This target is a LytTR family transcriptional regulator from Eubacteriales, or possibly one domain of it. Proteins of this family are bacterial gene regulators that bind DNA through their LytTR domain. The binder is a nanobody, a single antibody domain that meets its target mainly through three loops, CDR1, CDR2 and CDR3. Residues are numbered sequentially along each chain shown, not by an antibody scheme.

Target sequence: MKLTIQEDGSVRETEITIRCACLDQRLQKLVGQIRQYGFCLTGYQESRQFQLPLETICYLESIDGKTFLYQEKEVYACHETLAALEPQLIRSGFARISKSCILNIAFLDYVEPLFNHRLKAMLKNGESLIINRNYIEPLRRQLKGDSV

Starting binder sequence: QVQLQESGGGLVQPGGSLRLSCAASGFTISTYNMGWFRQAPGKEREFVAASFPIFDITNYADSVKGRFTISTDNAKNTVYLQMNSLNSGDTAVYYCAATPRFYFGTSRADDYDYWGQGTQVTVSS

The predicted pose of the binder on its target:
Amino acid sequence: MKLTIQEDGSVRETEITIRCACLDQRLQKLVGQIRQYGFCLTGYQESRQFQLPLETICYLESIDGKTFLYQEKEVYACHETLAALEPQLIRSGFARISKSCILNIAFLDYVEPLFNHRLKAMLKNGESLIINRNYIEPLRRQLKGDSV
Amino acid sequence: QVQLQESGGGLVQPGGSLRLSCAASGFTISTYNMGWFRQAPGKEREFVAASFPIFDITNYADSVKGRFTISTDNAKNTVYLQMNSLNSGDTAVYYCAATPRFYFGTSRADDYDYWGQGTQVTVSS
């Protein structure tokens, strides 16, 4: 992979261009990480407010109507619903994997089949999550970079 | 028991083509990551191509991109490797491999649970 960086004081907005023969799985994962750059979610612990960079969030989970943000070692409350967050997160390399869970694909190590047409998602930190049947096809399209 | 049986290897001239087959038994290839690896004498086993049909994703080593094509036939439970524009650097024993896991990184031999016995491909100079 060749990287060229050009600084130009006349540029108003940073541009990233990827030229490749094929947008393969490795490059798609890299693009997802680039899309996460510079975005934060607001998380709460005991009323203290934290600005959490998207790239540090492994997954989000809704439990009893409350949204939680999971980093590798910390959990934060979030005041927004998964539904409200989903459009931005999908564009930023996250994937909805169930009614109650949105996963950061950057932390995904591998998936494997389970019974009842589900998948187990193994995270890089050793945690596992379930990808429910109805979320497999949307995930497939997102992983393939379907831009149609 | 899970078994993988490669076939279709042989002697081919430079610039020629060959299609390898891998018949699988004991599992359904549509839910598995199916891969091809190769090993030349005195070298480590190297990744060639992989297919994970549940996501309709294929990956190739840089050295074979544009020349090799992995494909599957679910009805025959068989994986293929179409090899075109062969050169002497492609001479190796080719192995079919399988795992239920789909990895989101560089494919390594250690990621695969099941292996065939291999088929020899020789590109004569």

The structures and the outcomes below are all computed; they are plausible predictions from a structural model, and none has been tested by experiment.

The site on the target combines greasy and charged surface. One helix offers Q25, Q28 and K29. A strand running from D109 to P113 lies at the center, with V111 exposed. A second helix presents I136, L139, R140, L143 and K144, and with L119 it forms a greasy patch rimmed by positive charge. In the starting model, the binder's CDR2 residue F55 sits on that patch, D56 pairs with R140 and K144, and CDR3 runs beside the strand, with F102 and F104 bonding to it through their backbones.

## Mutant 1: T99→S

T99 lies early in the binder's CDR3 and has no lasting contact with the target. Replacing it with serine trims one methyl group and keeps the hydroxyl. The mutant is expected to be a stronger binder, and T99→S enters the working design. S99 makes no lasting contact either. The whole binder shifts: F102 gains packing on target I105 and T31 on V111, while D56 loses its backbone hydrogen bond to K144. These mixed changes don't explain the gain.

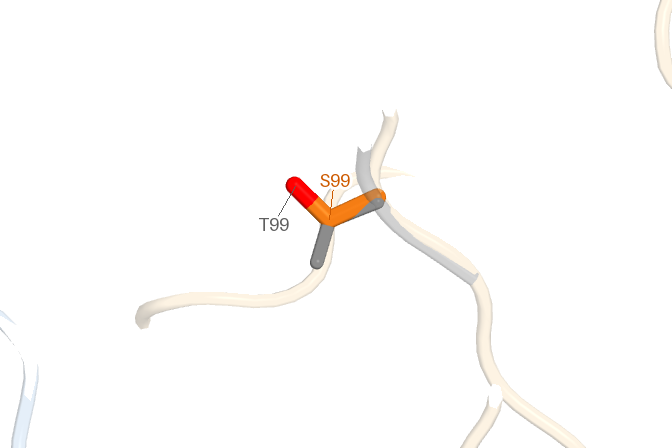
T99→S in close-up, with the old binder laid onto the new pose, the old side chain gray and the new one orange; no target residue is close enough to be drawn. The close-ups each come from a single predicted structure, whose polar contacts are dashed; the description keeps to bonds found in a majority of the models.

## Mutant 2: F55→L

In the working design, CDR2 residue F55 packs on target residues L119, L139, R140 and L143. The mutation to leucine keeps a greasy side chain but removes the aromatic ring. This mutant is expected to be a much weaker binder, so F55 stays. The model finds no dependable placement for it, which leaves no new contacts to read. Leucine is probably too small to cover the patch as phenylalanine does.

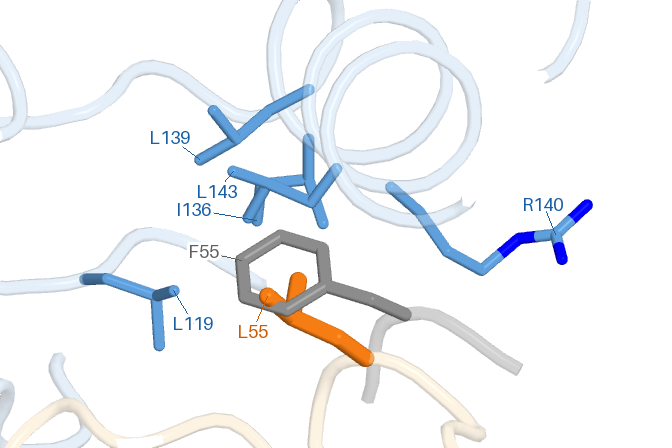
F55→L in close-up, with target residues L119, I136, L139, R140 and L143.

## Mutant 3: T28→L

T28, in CDR1, rests against target P113. Leucine makes this position larger and fully greasy. A weaker binder is expected, and the working design keeps T28. L28 still packs on P113, but across the interface binder D111 loses its side-chain hydrogen bond to the backbone of target Q25. That loss may contribute, though the contacts don't show how position 28 would cause it.

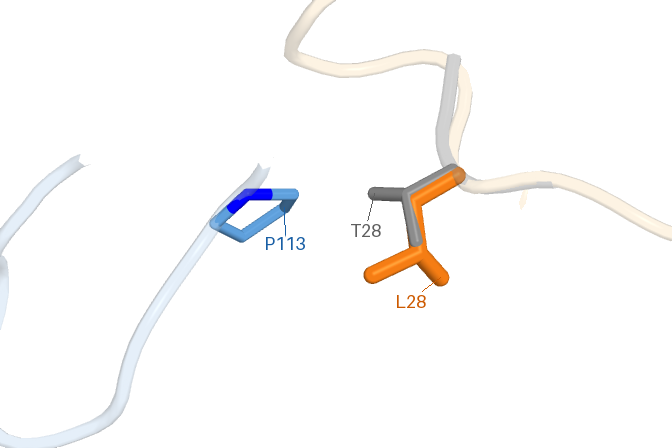
T28→L in close-up, with target residue P113.

## Mutant 4: F102→W

F102 is a central CDR3 residue. Its ring packs on target I105, L108 and L143, and its backbone hydrogen-bonds with that of D109. The mutation to tryptophan keeps an aromatic side chain but makes it bulkier. The mutant is expected to bind far more weakly and is set aside. No reliable pose emerges, so the fate of these contacts is unknown; the larger ring system may simply not fit.

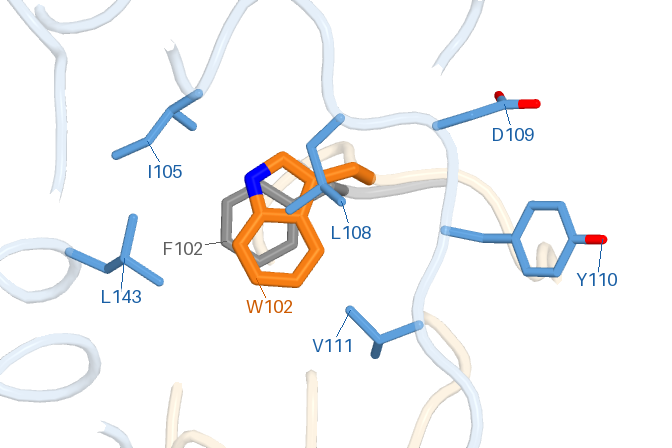
F102→W in close-up, with target residues I105, L108, D109, Y110, V111 and L143.

## Mutant 5: F104→P

F104, also in CDR3, packs on target Q28 and L143 and makes a backbone hydrogen bond to Q28. Proline gives up the large aromatic ring for a small, compact one. The result is expected to be a stronger binder, and F104→P joins T99→S in the working design. P104 only grazes Q25, so the position itself loses contact. Elsewhere, CDR2 gains: F52 packs on V111, I57 packs on L143, and D56 regains its backbone hydrogen bond to K144. Those gains may outweigh the local loss.

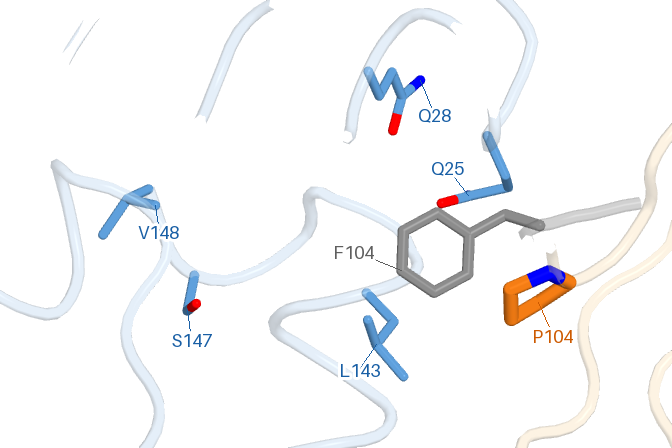
F104→P in close-up, with target residues Q25, Q28, L143, S147 and V148.

## Mutant 6: P100→L

P100 sits near the start of CDR3, lightly touching target D109 and Y110. Leucine offers a longer, more flexible greasy side chain. The mutant is expected to bind about as well as the working design, which therefore stays unchanged. L100 packs on Y110, and neighboring R101 gains a salt bridge with D109. Why these apparent gains bring no predicted benefit is not clear from the contacts.

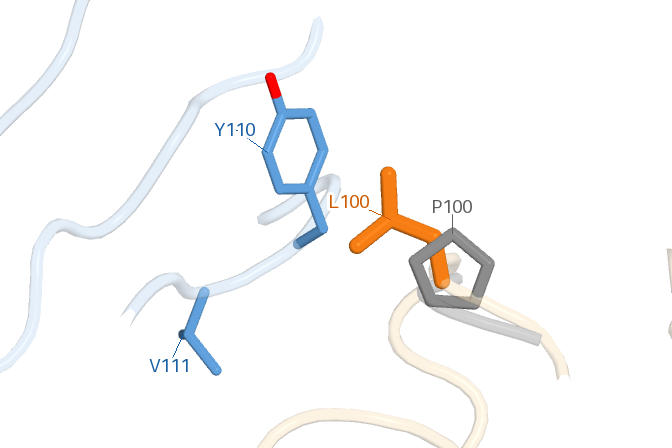
P100→L in close-up, with target residues Y110 and V111.

## Mutant 7: T28→Q

Position 28 is tried again, now from a working design in which T28 has no lasting contact with the target. Glutamine is longer and polar. Predicted binding is essentially unchanged, and T28 remains. Q28 in the binder just brushes target P113, a light contact that fits the flat outcome.

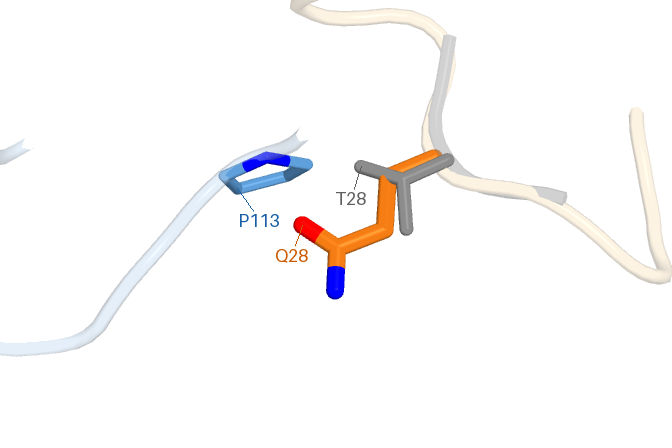
T28→Q in close-up, with target residue P113.

## Mutant 8: F55→D

F55 now packs on target L119, I136, L139, R140 and L143. Aspartate replaces its greasy ring with a small, negatively charged side chain. This mutant is expected to be a far weaker binder and is not kept. The model cannot settle on a placement. Although R140 is nearby, a charge is probably a poor match for a patch made mostly of leucine and isoleucine.

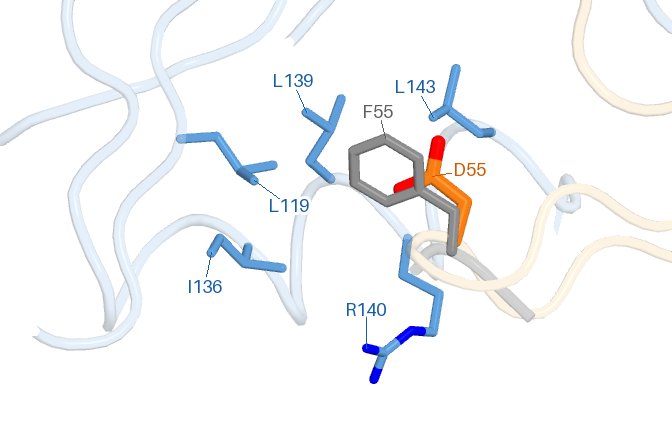
F55→D in close-up, laid onto the earlier design's pose, with target residues L119, I136, L139, R140 and L143.

## Mutant 9: D56→Y

Beside F55, D56 forms a salt bridge with target K144 and a backbone hydrogen bond to the same residue. Tyrosine is larger, aromatic and uncharged. The mutant is expected to be a weaker binder, so D56 is retained. Y56 packs on R140, but both links to K144 are gone. Losing a negative charge beside a positively charged lysine is the likely reason.

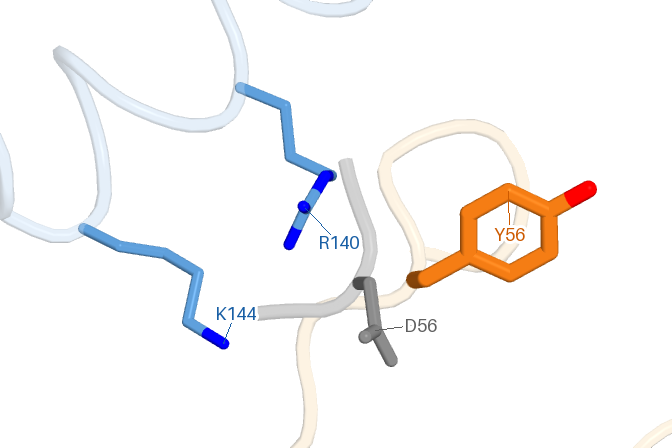
D56→Y in close-up, with target residues R140 and K144.

## Mutant 10: T28→S

T28 still has no lasting contact with the target. Serine keeps its hydroxyl and drops a methyl group. No real change in binding is expected, and the working design stands. S28 only skims P113, so this small mutation alters little that the model can see.

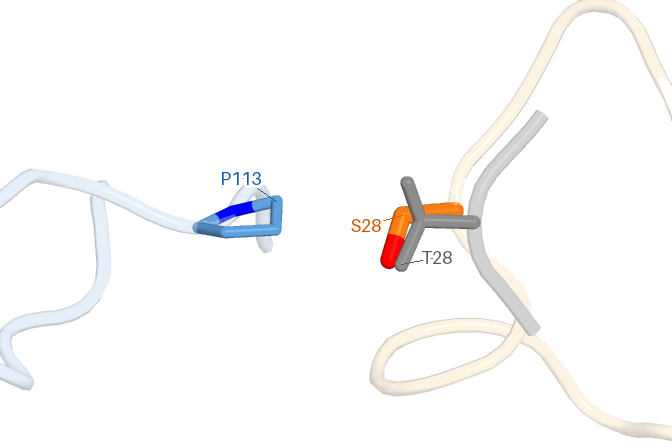
T28→S in close-up, with target residue P113.

## Mutant 11: I54→W

I54, in CDR2, packs on target L119 and makes a backbone hydrogen bond to R140. Tryptophan is a much larger greasy side chain. The mutant is expected to be on a par with the working design, which is left as it is. W54 spreads over P113, H117, L119 and I136, but D56 loses its salt bridge with K144 and F102 its packing on I105. The wider greasy contact may be offset by these losses.

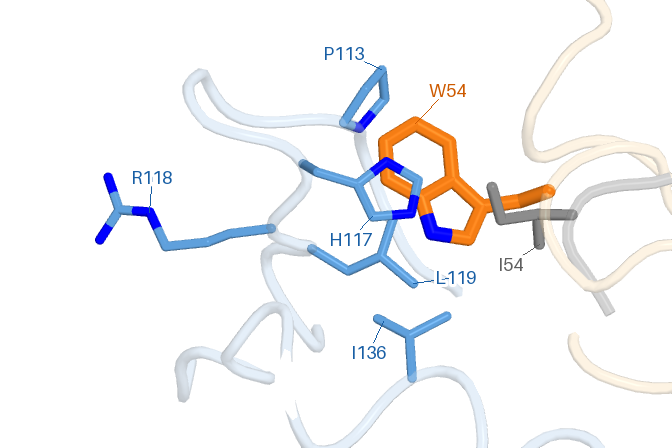
I54→W in close-up, with target residues P113, H117, R118, L119 and I136.

## Mutant 12: D111→G

Late in CDR3, D111 forms a salt bridge with target R26. Glycine removes the side chain and its charge. A much weaker binder is expected, and D111 stays in place. G111 has no lasting contact, and F102 loses its backbone hydrogen bond to K29. The missing negative charge opposite R26 probably contributes.

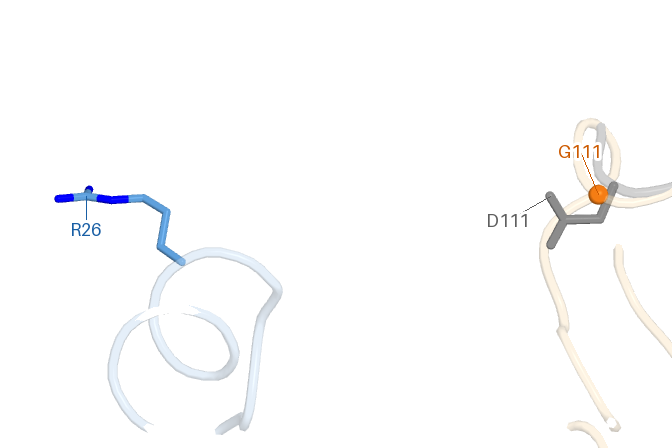
D111→G in close-up, with target residue R26.

## Mutant 13: R108→G

R108 packs on target R26, placing two positive charges close together. Glycine removes both the charge and the bulk. The mutant is expected to be a stronger binder, and R108→G is carried forward with T99→S and F104→P. G108 barely meets C22 and D24. T28 regains packing on P113, R101 gains a salt bridge with D109, and Y103 packs on Q25, although D111 loses its salt bridge with R26. Relief from the like-charge clash is a likely reason.

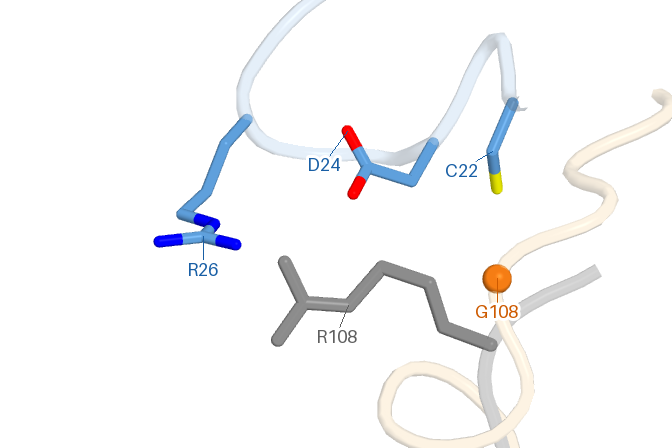
R108→G in close-up, with target residues C22, D24 and R26.

## Mutant 14: F52→I

F52, in CDR2, packs its ring on target V111. Isoleucine is greasy too, but smaller and not aromatic. The mutant is expected to be a far weaker binder, and F52 is kept. The model gives no trustworthy pose. The smaller side chain probably covers V111 less well.

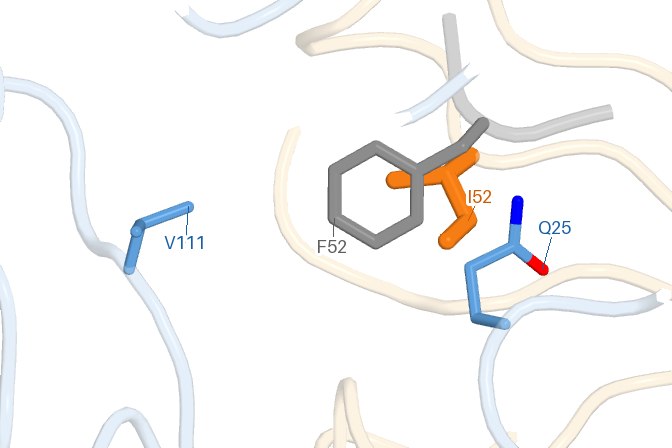
F52→I in close-up, with target residues Q25 and V111.

## Mutant 15: F55→W

F55 packs on target L119, L139, R140 and L143. Tryptophan keeps the aromatic character and adds bulk. The mutant is expected to be a weaker binder, and phenylalanine remains. W55 reaches V111 and holds the three leucines but loses R140. Around it, F52 loses V111, and T31 loses its side-chain hydrogen bond to the V111 backbone. The extra size may be what disturbs these neighbors.

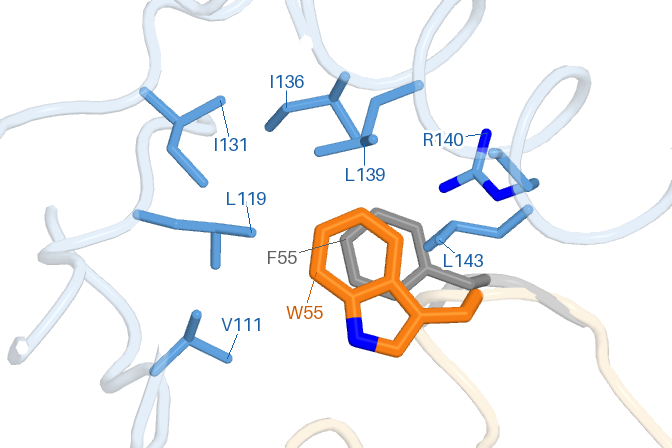
F55→W in close-up, with target residues V111, L119, I131, I136, L139, R140 and L143.

## Mutant 16: F52→Y

F52 again starts out packed on target V111. Tyrosine keeps the ring and adds a polar hydroxyl. Much weaker binding is expected, and the mutation is not adopted. Y52 hardly meets V111, T31 loses its hydrogen bond to the V111 backbone, and Y103 loses one to K124. A polar group probably suits this greasy contact poorly.

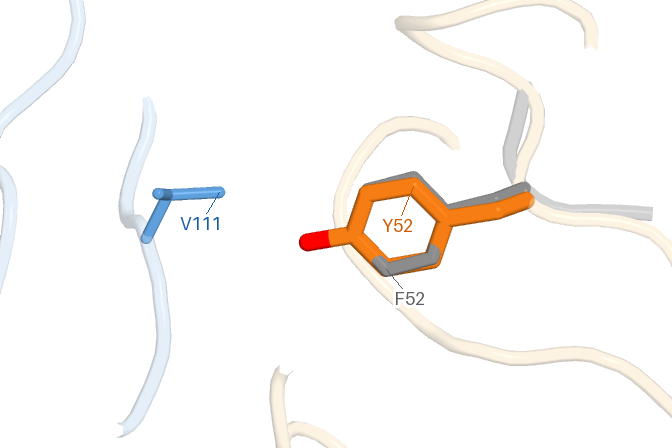
F52→Y in close-up, with target residue V111.

## Mutant 17: S107→T

S107, in CDR3, uses its side chain to hydrogen-bond to the backbone of target L23. Threonine keeps the hydroxyl and adds a methyl group. The mutant is expected to be a weaker binder, so S107 stays. T107 only grazes D24, and the bond to L23 disappears. R101 also loses its salt bridge with D109, and F52 its packing on V111. The added bulk may be enough to spoil a close fit.

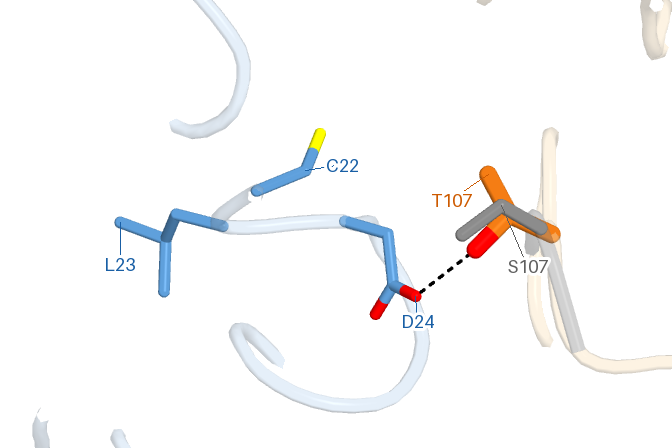
S107→T in close-up, with target residues C22, L23 and D24.

## Mutant 18: F55→Y

F55 still covers target L119, L139, R140 and L143. Tyrosine is nearly the same shape, with one added hydroxyl. It is expected to be a far weaker binder, and the working design is unchanged. No dependable placement is found. The polar hydroxyl is probably unwelcome against the greasy patch.

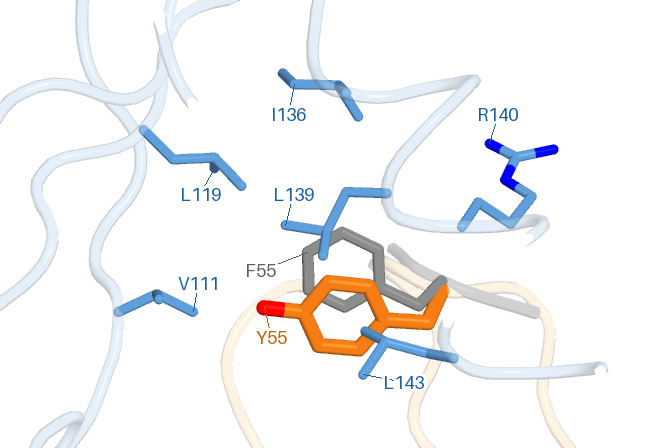
F55→Y in close-up, laid onto the earlier design's pose, with target residues V111, L119, I136, L139, R140 and L143.

## The final design and what this target favors

The best design carries T99→S, F104→P and R108→G, and is expected to be a much stronger binder than the starting one.

Final binder sequence: QVQLQESGGGLVQPGGSLRLSCAASGFTISTYNMGWFRQAPGKEREFVAASFPIFDITNYADSVKGRFTISTDNAKNTVYLQMNSLNSGDTAVYYCAASPRFYPGTSGADDYDYWGQGTQVTVSS

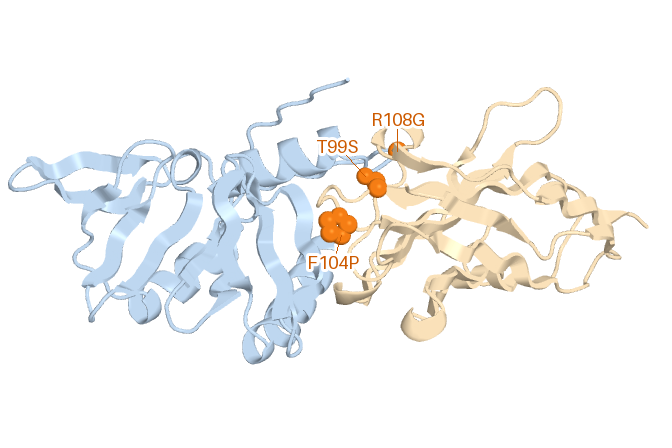
The whole final complex, with the target pale blue, the binder pale orange, and the side chains that differ from the start shown as orange spheres.

The predictions favor a binder built around phenylalanine at 55, set on target L119, L139, R140 and L143. Smaller, larger, charged and hydroxyl-bearing replacements all fare worse there. Phenylalanine is also favored at 52, against V111, where both isoleucine and tyrosine fare much worse. At 102, phenylalanine fits among I105, L108 and L143, while tryptophan does not appear to.

Around this greasy core, charge matters. D56 suits K144, and an aromatic replacement loses that pairing. D111 also seems worth keeping, but its partner is less certain: it bridges to R26 in some models and bonds to the backbone of Q25 in the final one. Positive charge near R26 is best avoided, as R108→G suggests. S107 favors a small side chain with a hydroxyl, which can reach the backbone of L23.

Other positions are more forgiving. T28 accepts serine or glutamine with little change, though leucine is unfavorable; P100→L and I54→W bring no predicted gain despite added contacts. The benefits of T99→S and F104→P come with shifts elsewhere in the interface, so they are better treated as observations about this design than as general rules.